Interviewer: The site centres on a phenylalanine lying on one of the target's strands. The target is the UPF0235 protein DRJ52_04090 from a Thermoprotei archaeon, or possibly one domain of it: MANYLIEDRDGVFLKVMVKSRAKANRIVGVEGDYLVVEIAAPPTAGRANTELLKFLRKELGVSQIAIIRGMRSRDKILFLRDADPAKVREAIEKILGESS

The binder is a nanobody, numbered sequentially along its chain, and starts as: QVQLVESGGGSVQAGGSLRLSCAASGSVSRIFTVGWFRQAPGKEREGVAALMKRFGDTYYANSVKGRFTVSLDNAKNTVYLQMNSLKPEDTALYYCAADTKPRMINLDPSKYDYWGQGTQVTVSA

Co-folded model of the target and the binder:
Amino acid sequence: MANYLIEDRDGVFLKVMVKSRAKANRIVGVEGDYLVVEIAAPPTAGRANTELLKFLRKELGVSQIAIIRGMRSRDKILFLRDADPAKVREAIEKILGESS
Amino acid sequence: QVQLVESGGGSVQAGGSLRLSCAASGSVSRIFTVGWFRQAPGKEREGVAALMKRFGDTYYANSVKGRFTVSLDNAKNTVYLQMNSLKPEDTALYYCAADTKPRMINLDPSKYDYWGQGTQVTVSA
Repeated sequence: MANYLIEDRDGVFLKVMVKSRAKANRIVGVEGDYLVVEIAAPPTAGRANTELLKFLRKELGVSQIAIIRGMRSRDKILFLRDADPAKVREAIEKILGESS
Repeated sequence: QVQLVESGGGSVQAGGSLRLSCAASGSVSRIFTVGWFRQAPGKEREGVAALMKRFGDTYYANSVKGRFTVSLDNAKNTVYLQMNSLKPEDTALYYCAADTKPRMINLDPSKYDYWGQGTQVTVSA
């Protein structure tokens, strides 16, 4: 099982690898312990980060998401506050199954 | 509840070194980030260094980068601040503090829920 999702008592940590300057926002796969996310925004001036958070909130149905690590790196850890780990995992697996 | 106790302060000549300790007790599993802050007479409290306990990330104020190192002894629930190449400007009361909420590492004192009593560091010219 991929280790991109870490359960916490107050929510979920999500390990992501961002590929910026993409044609569309997409959850595209897993590389190592990272969920690979394509973001249709340049990596500069925080624009890819803003788009990433907006995209994942909508795509995963979570209300509160913040960057914990990797503000300036493609490899990030996010915190999804109050998110149910089982529901988040299920949503991601469904998306990845539909793309394969 | 989290309790924090600082130790290791003292007097040293410029160029010298000190190591501060922050021993944590109580509900230590609630600690997400430990921060070091300082306050000199007549100045506002300022952030010095922080360490994110779970992921190991560290962050330093520009004034201490390359001179100060924060580290964790997880078995003792103790965070250290190694202060090298000390300057008279480093003279201050040093506090450790704990942030119990997952967030990006920071030196904003308003984000820290629990505070120690402080330990004095005095650096003479």

What surrounds that phenylalanine?

Designer: Target Phe13 shares a hydrophobic strand surface with Ile6, Ile68, Ile77 and Phe79. Arg69 lies on a strand too, and a nearby loop carries Asp8, Arg9 and Asp10. Every structure and binding effect here is inferred by computation, and none is measured.

Interviewer: How does the starting nanobody meet it?

Designer: Binder Phe32 in CDR1, Arg54 and Phe55 in CDR2, and Pro102 in CDR3 all lie against Phe13. Binder Arg54 and Asp57 form salt bridges with target Asp8 and Arg69, respectively, and binder Met104 rests on target Met71. Each design is compared with the baseline, the best so far.

Interviewer: What happens with F55L, P102I and R103L?

Designer: The design ranks far worse. In the baseline, binder Phe55 covers target Phe13, Ile68 and Ile77 and hydrogen-bonds to Arg69 through the backbone. Binder Pro102 meets Phe13 and Phe79, while Arg103 grazes Ile68. The variant has no reliable binding arrangement, so I cannot describe new contacts or single out a mutation.

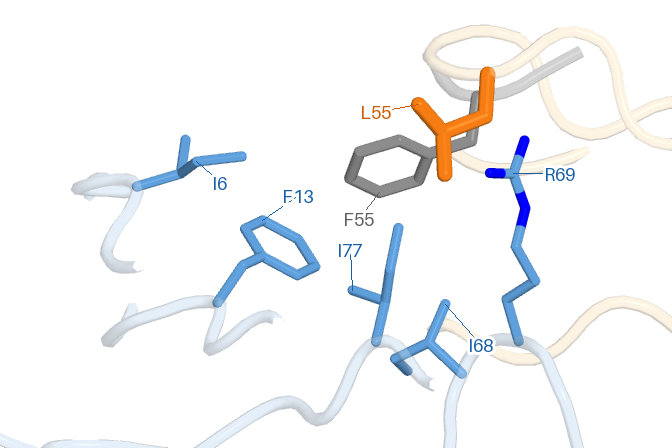
F55L on the baseline's pose near target Phe13, Ile68 and Ile77, with the old side chain gray, the new one orange and target residues blue. Throughout, dashed lines are the polar contacts of just the one model drawn; the text follows the consensus of the predictions, so the two can differ.

Interviewer: And T100Y, P102R and R103I, all in CDR3?

Designer: Predicted affinity increases, and this becomes the baseline. Binder Arg102 keeps the proline's contacts with target Phe13 and Phe79 and adds salt bridges to Asp8 and Asp10. Arginine suits that boundary, since its long chain can lie on aromatic rings while its charged tip reaches acids. Position 100 has no lasting contact before or after, and Ile103 only brushes Ile68, as the arginine does. The salt bridges are the likeliest explanation, though P102R is not isolated.

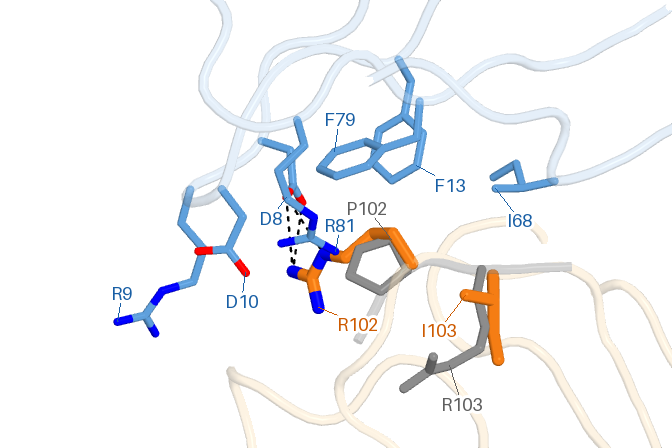
P102R and R103I beside target Asp8, Asp10, Phe13, Ile68 and Phe79.

Interviewer: What about T33L with K111Q?

Designer: This pair ranks better and is carried forward. Neither binder position 33 in CDR1 nor 111 in CDR3 touches the target consistently, with the old or new side chains. The contacts do not explain the gain, although an effect on loop shape is possible.

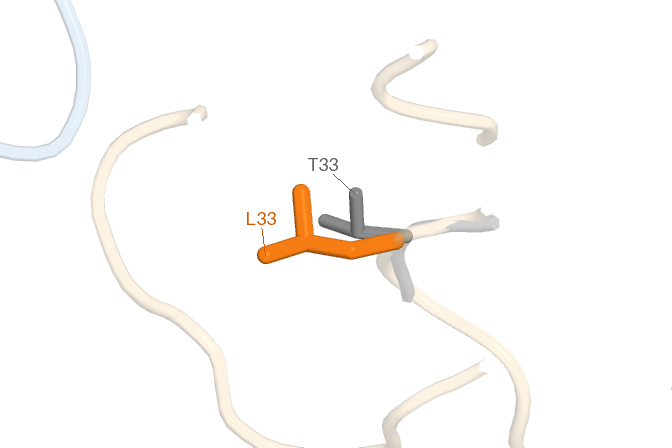
T33L, with no target residue close enough to be drawn.

Interviewer: How do F55W and D57K fare in CDR2?

Designer: They are expected to reduce affinity sharply. Binder Phe55, which in this baseline also reaches target Ile6, becomes a bulkier ring. Binder Asp57 loses the negative charge that pairs with target Arg69, and lysine puts a positive one there. Crowding or repulsion could each be why no convincing complex emerges.

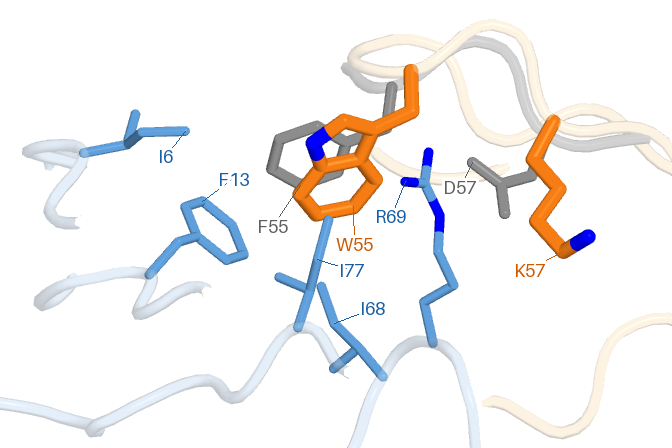
F55W and D57K on the baseline's pose, with target Ile6, Phe13, Ile68, Arg69 and Ile77.

Interviewer: Suppose the mutations are R30S, F32E and I103L.

Designer: That ranks far worse, with no dependable placement on the target. Binder Arg30 in CDR1 lies against target Arg9, so serine would remove both a repulsion and a contact. Glutamate replaces the Phe32 ring with a charge beside hydrophobic Phe13, which looks unfavorable. But Ile103, at the edge of target Ile68, changes too, so the cause stays open.

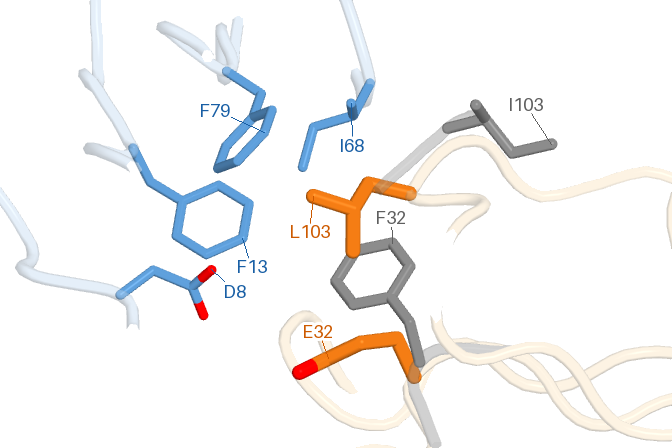
I103L and F32E on the baseline's pose, near target Asp8, Phe13, Ile68 and Phe79.

Interviewer: What does I103L do alone?

Designer: Predicted affinity decreases steeply. Binder Ile103 makes only glancing contact with target Ile68, yet its isomer leaves the binding arrangement uncertain. The contacts do not account for that, particularly as arginine occupies this position in the starting design. It also means the previous loss cannot be pinned on R30S or F32E.

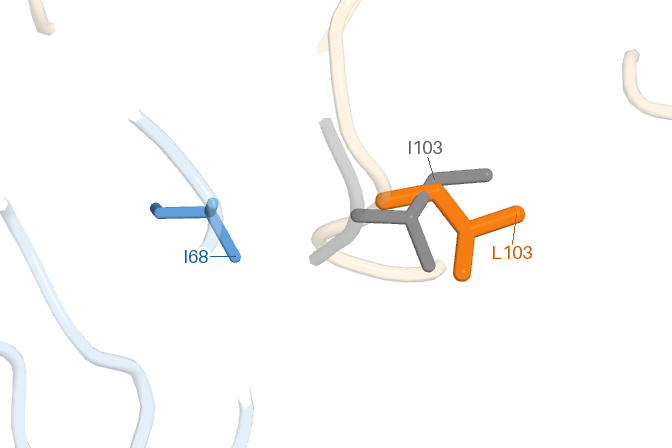
I103L next to target Ile68.

Interviewer: And R102Q together with I103L?

Designer: The design ranks far below the baseline and finds no clear fit. Glutamine can hydrogen-bond, but it lacks the charge binder Arg102 offers target Asp8 and Asp10. That may matter, but I103L causes a large loss by itself, so the cost of R102Q is unknown.

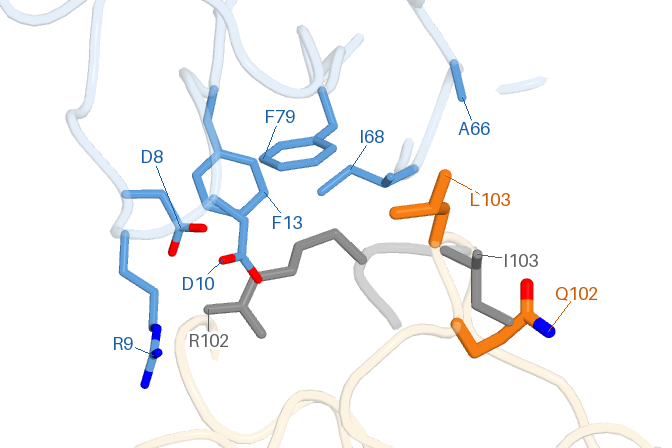
R102Q and I103L on the baseline's pose, near target Asp8, Asp10, Phe13, Ile68 and Phe79.

Interviewer: Where do F32M and R54N lead?

Designer: To a large decrease in predicted affinity. In this baseline, binder Arg54 forms a salt bridge with target Asp8 and a hydrogen bond to the backbone of Glu7. Asparagine is shorter and neutral, while methionine gives up the flat face Phe32 presents to Phe13. Either could explain why the complex is no longer well defined.

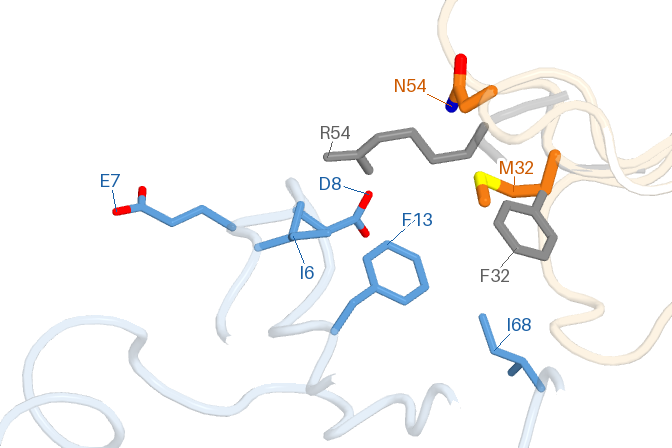
R54N and F32M on the baseline's pose, with target Glu7, Asp8 and Phe13.

Interviewer: What if F32M comes with F55W and I105V?

Designer: That combination ranks far worse and has no trustworthy orientation. All three positions stay hydrophobic, but both binder rings that meet target Phe13 are replaced, and Ile105 in CDR3, which skims Ile68, is shortened. I infer that shape matters here as well as hydrophobicity, without knowing which position matters most.

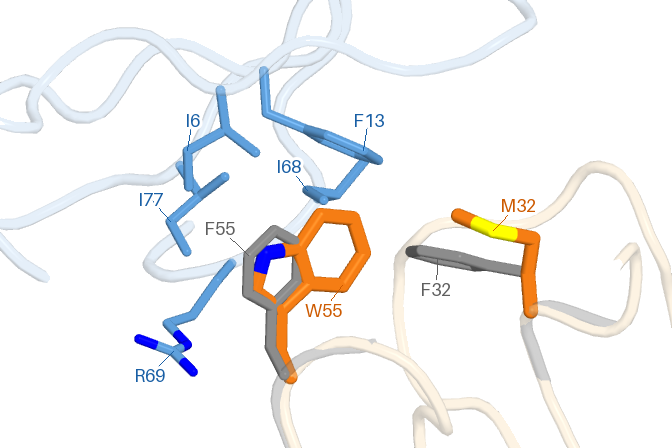
F55W and F32M on the baseline's pose, around target Ile6, Phe13, Ile68 and Ile77.

Interviewer: How about R30D, F55V and M104V?

Designer: Together they are expected to reduce affinity greatly. Aspartate at binder position 30 could in principle attract target Arg9. However, the valines shorten Phe55, on the central hydrophobic patch, and Met104, which rests on target Ile68 and Met71. Lost packing may outweigh any benefit, but the model is too uncertain to show whether a new salt bridge forms.

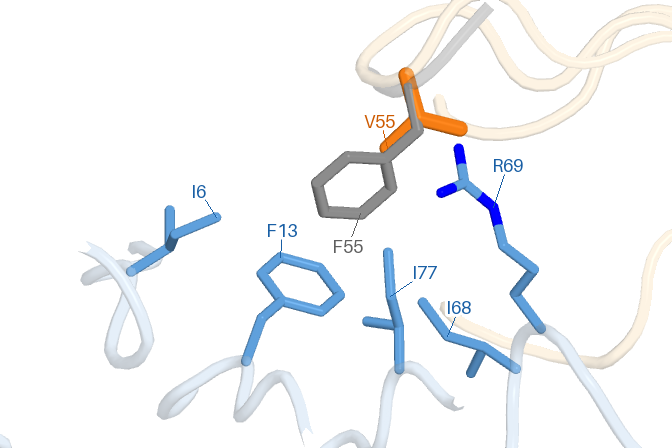
F55V on the baseline's pose, facing target Ile6, Phe13, Ile68 and Ile77.

Interviewer: What comes of F32W, R54K and I105F?

Designer: Predicted affinity drops a long way, and the nanobody has no settled position. Lysine keeps the charge of binder Arg54 but lacks its broad hydrogen-bonding head, which may matter at target Glu7 and Asp8. The other mutations add bulk near Phe13 and Ile68. Preserving charge and aromatic character is not enough in this combination.

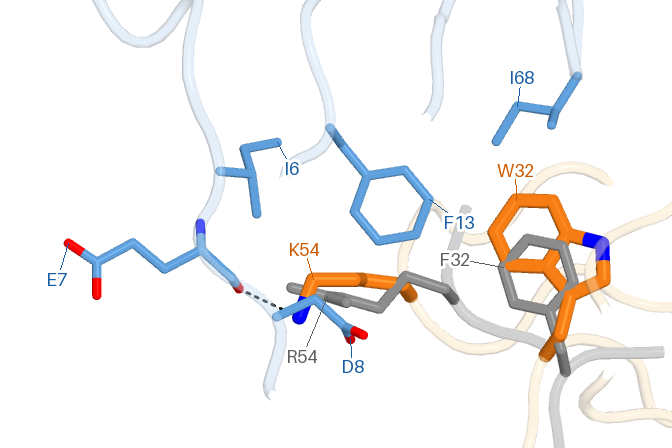
R54K and F32W near target Glu7, Asp8, Phe13 and Ile68.

Interviewer: And F55M by itself?

Designer: It ranks far worse. Binder Phe55 spans target Ile6, Phe13, Ile68 and Ile77, whereas the methionine variant gives no credible complex. Here the loss belongs to one mutation. A flexible chain probably cannot cover that surface the way a rigid, flat ring does.

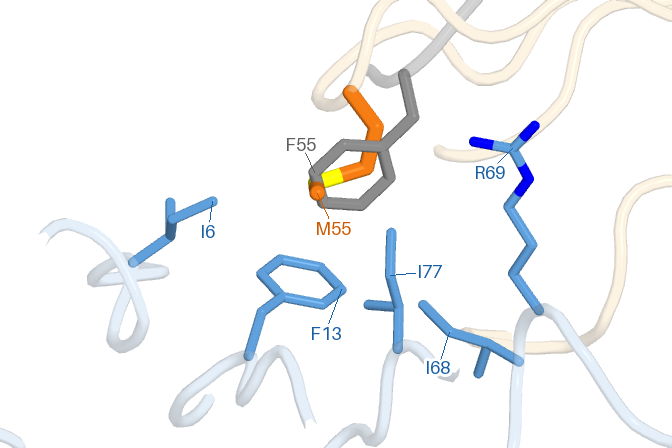
F55M among target Ile6, Phe13, Ile68, Arg69 and Ile77.

Interviewer: What is the result for D57R with I105A?

Designer: A steep fall in predicted affinity, with no reliable docking. Binder Asp57 lies against target Arg69 and pairs with its charge, so arginine would turn attraction into repulsion. Alanine also trims the side chain that skims Ile68. The result agrees with the D57K design, though neither reversal is made alone.

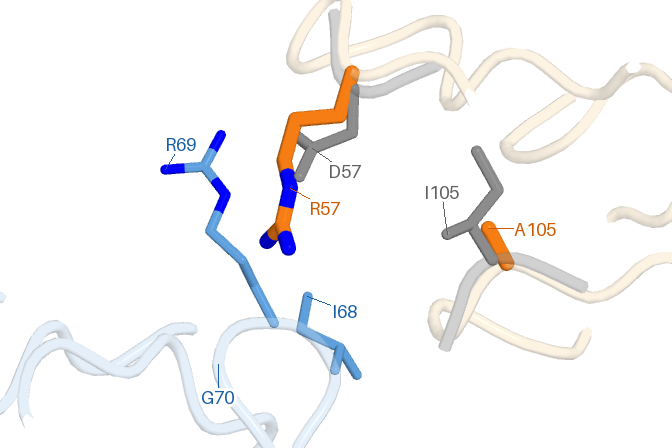
D57R and I105A on the baseline's pose, beside target Ile68, Arg69 and Gly70.

Interviewer: How does F32Y with I105W compare?

Designer: It ranks much worse, and its placement is uncertain. Tyrosine adds a hydroxyl to the binder ring on target Phe13, and tryptophan puts a large group where Ile105 just reaches Ile68. An unpaired polar group or excess bulk could be responsible.

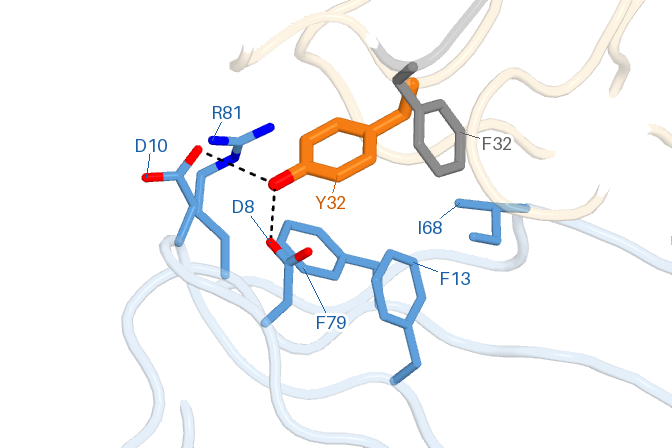
F32Y near target Asp8, Asp10, Phe13, Ile68 and Phe79.

Interviewer: What about F55L as a single mutation?

Designer: It is expected to reduce affinity substantially. Leucine is hydrophobic, but smaller than phenylalanine and not flat, and the variant has no convincing fit to target Ile6, Phe13, Ile68 and Ile77. The backbone hydrogen bond to Arg69 needs no particular side chain in principle, so, as with methionine, the missing ring is the likely cause.

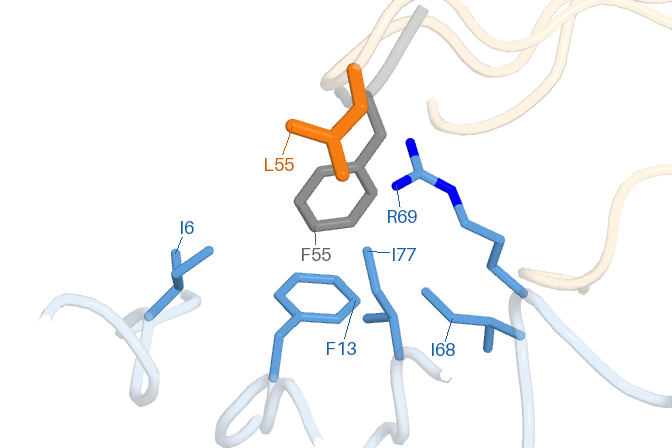
F55L on the baseline's pose, with target Ile6, Phe13, Ile68, Arg69 and Ile77.

Interviewer: And M104P?

Designer: The mutation is expected to enhance affinity, and it joins the baseline. Binder Met104 rests on target Ile68 and Met71, whereas Pro104 keeps only Ile68. Added contact therefore does not explain the gain. Proline restricts the backbone and may hold CDR3 in a suitable shape, which valine in the earlier combination would do less well, but that is an inference.

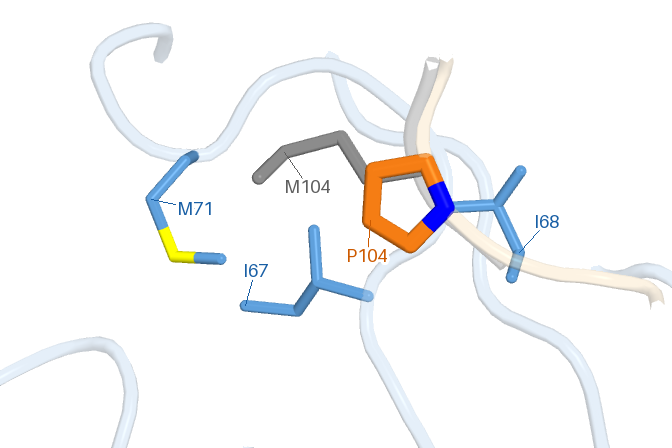
M104P beside target Ile67, Ile68 and Met71.

Interviewer: What do F55Y and R102S do?

Designer: They rank far worse, leaving no well-defined complex. Binder Phe55, now against target Ile6, Phe13 and Ile77, gains a hydroxyl in hydrophobic surroundings. Serine has neither the charge of binder Arg102 for Asp8 and Asp10 nor its reach across Phe13 and Phe79. Either change could be costly.

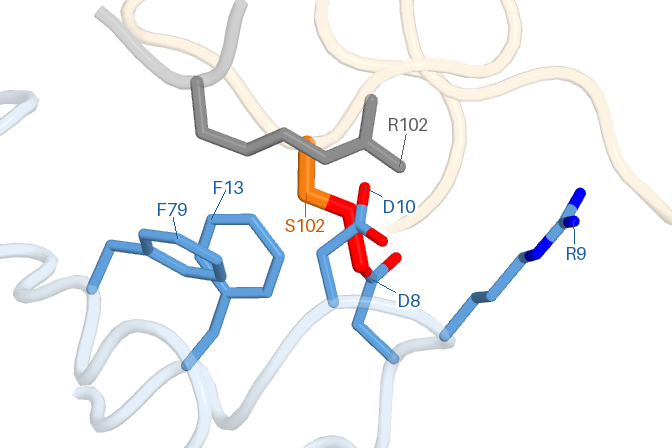
R102S near target Asp8, Arg9, Asp10, Phe13 and Phe79.

Interviewer: Which design is best overall?

Designer: The one carrying T33L, T100Y, P102R, R103I, M104P and K111Q. It ranks far better than the start and has a confidently predicted interface: QVQLVESGGGSVQAGGSLRLSCAASGSVSRIFLVGWFRQAPGKEREGVAALMKRFGDTYYANSVKGRFTVSLDNAKNTVYLQMNSLKPEDTALYYCAADYKRIPINLDPSQYDYWGQGTQVTVSA

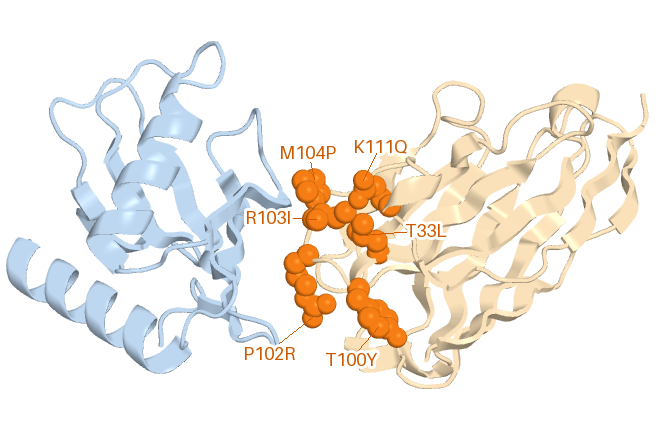
The whole final complex, with the target pale blue, the binder pale orange and side chains that differ from the start as orange spheres.

Interviewer: So what does this target want from a binder?

Designer: The predictions favor close hydrophobic cover around target Phe13, flanked by complementary charges. Phenylalanine at binder position 55, against Ile6, Phe13 and Ile77, has the clearest support. Binder Phe32 meets Phe13 and Ile68, and Met52 and Pro104 also cover Ile68, with proline preferred to methionine at 104.

For charge, they favor binder Arg54 at target Asp8, Arg102 at Asp8 and Asp10 while lying on Phe13 and Phe79, and Asp57 at Arg69. Those preferences, like Phe32, rest on contacts and combined mutations. Binder Arg30 remains near target Arg9 despite their like charges, and whether replacing it alone helps is unresolved.

The predictions argue against leucine or methionine at 55 and leucine at 103. Less directly, they discourage other replacements for Phe32 and Phe55, a positive charge at 57, and neutral side chains at 54 or 102.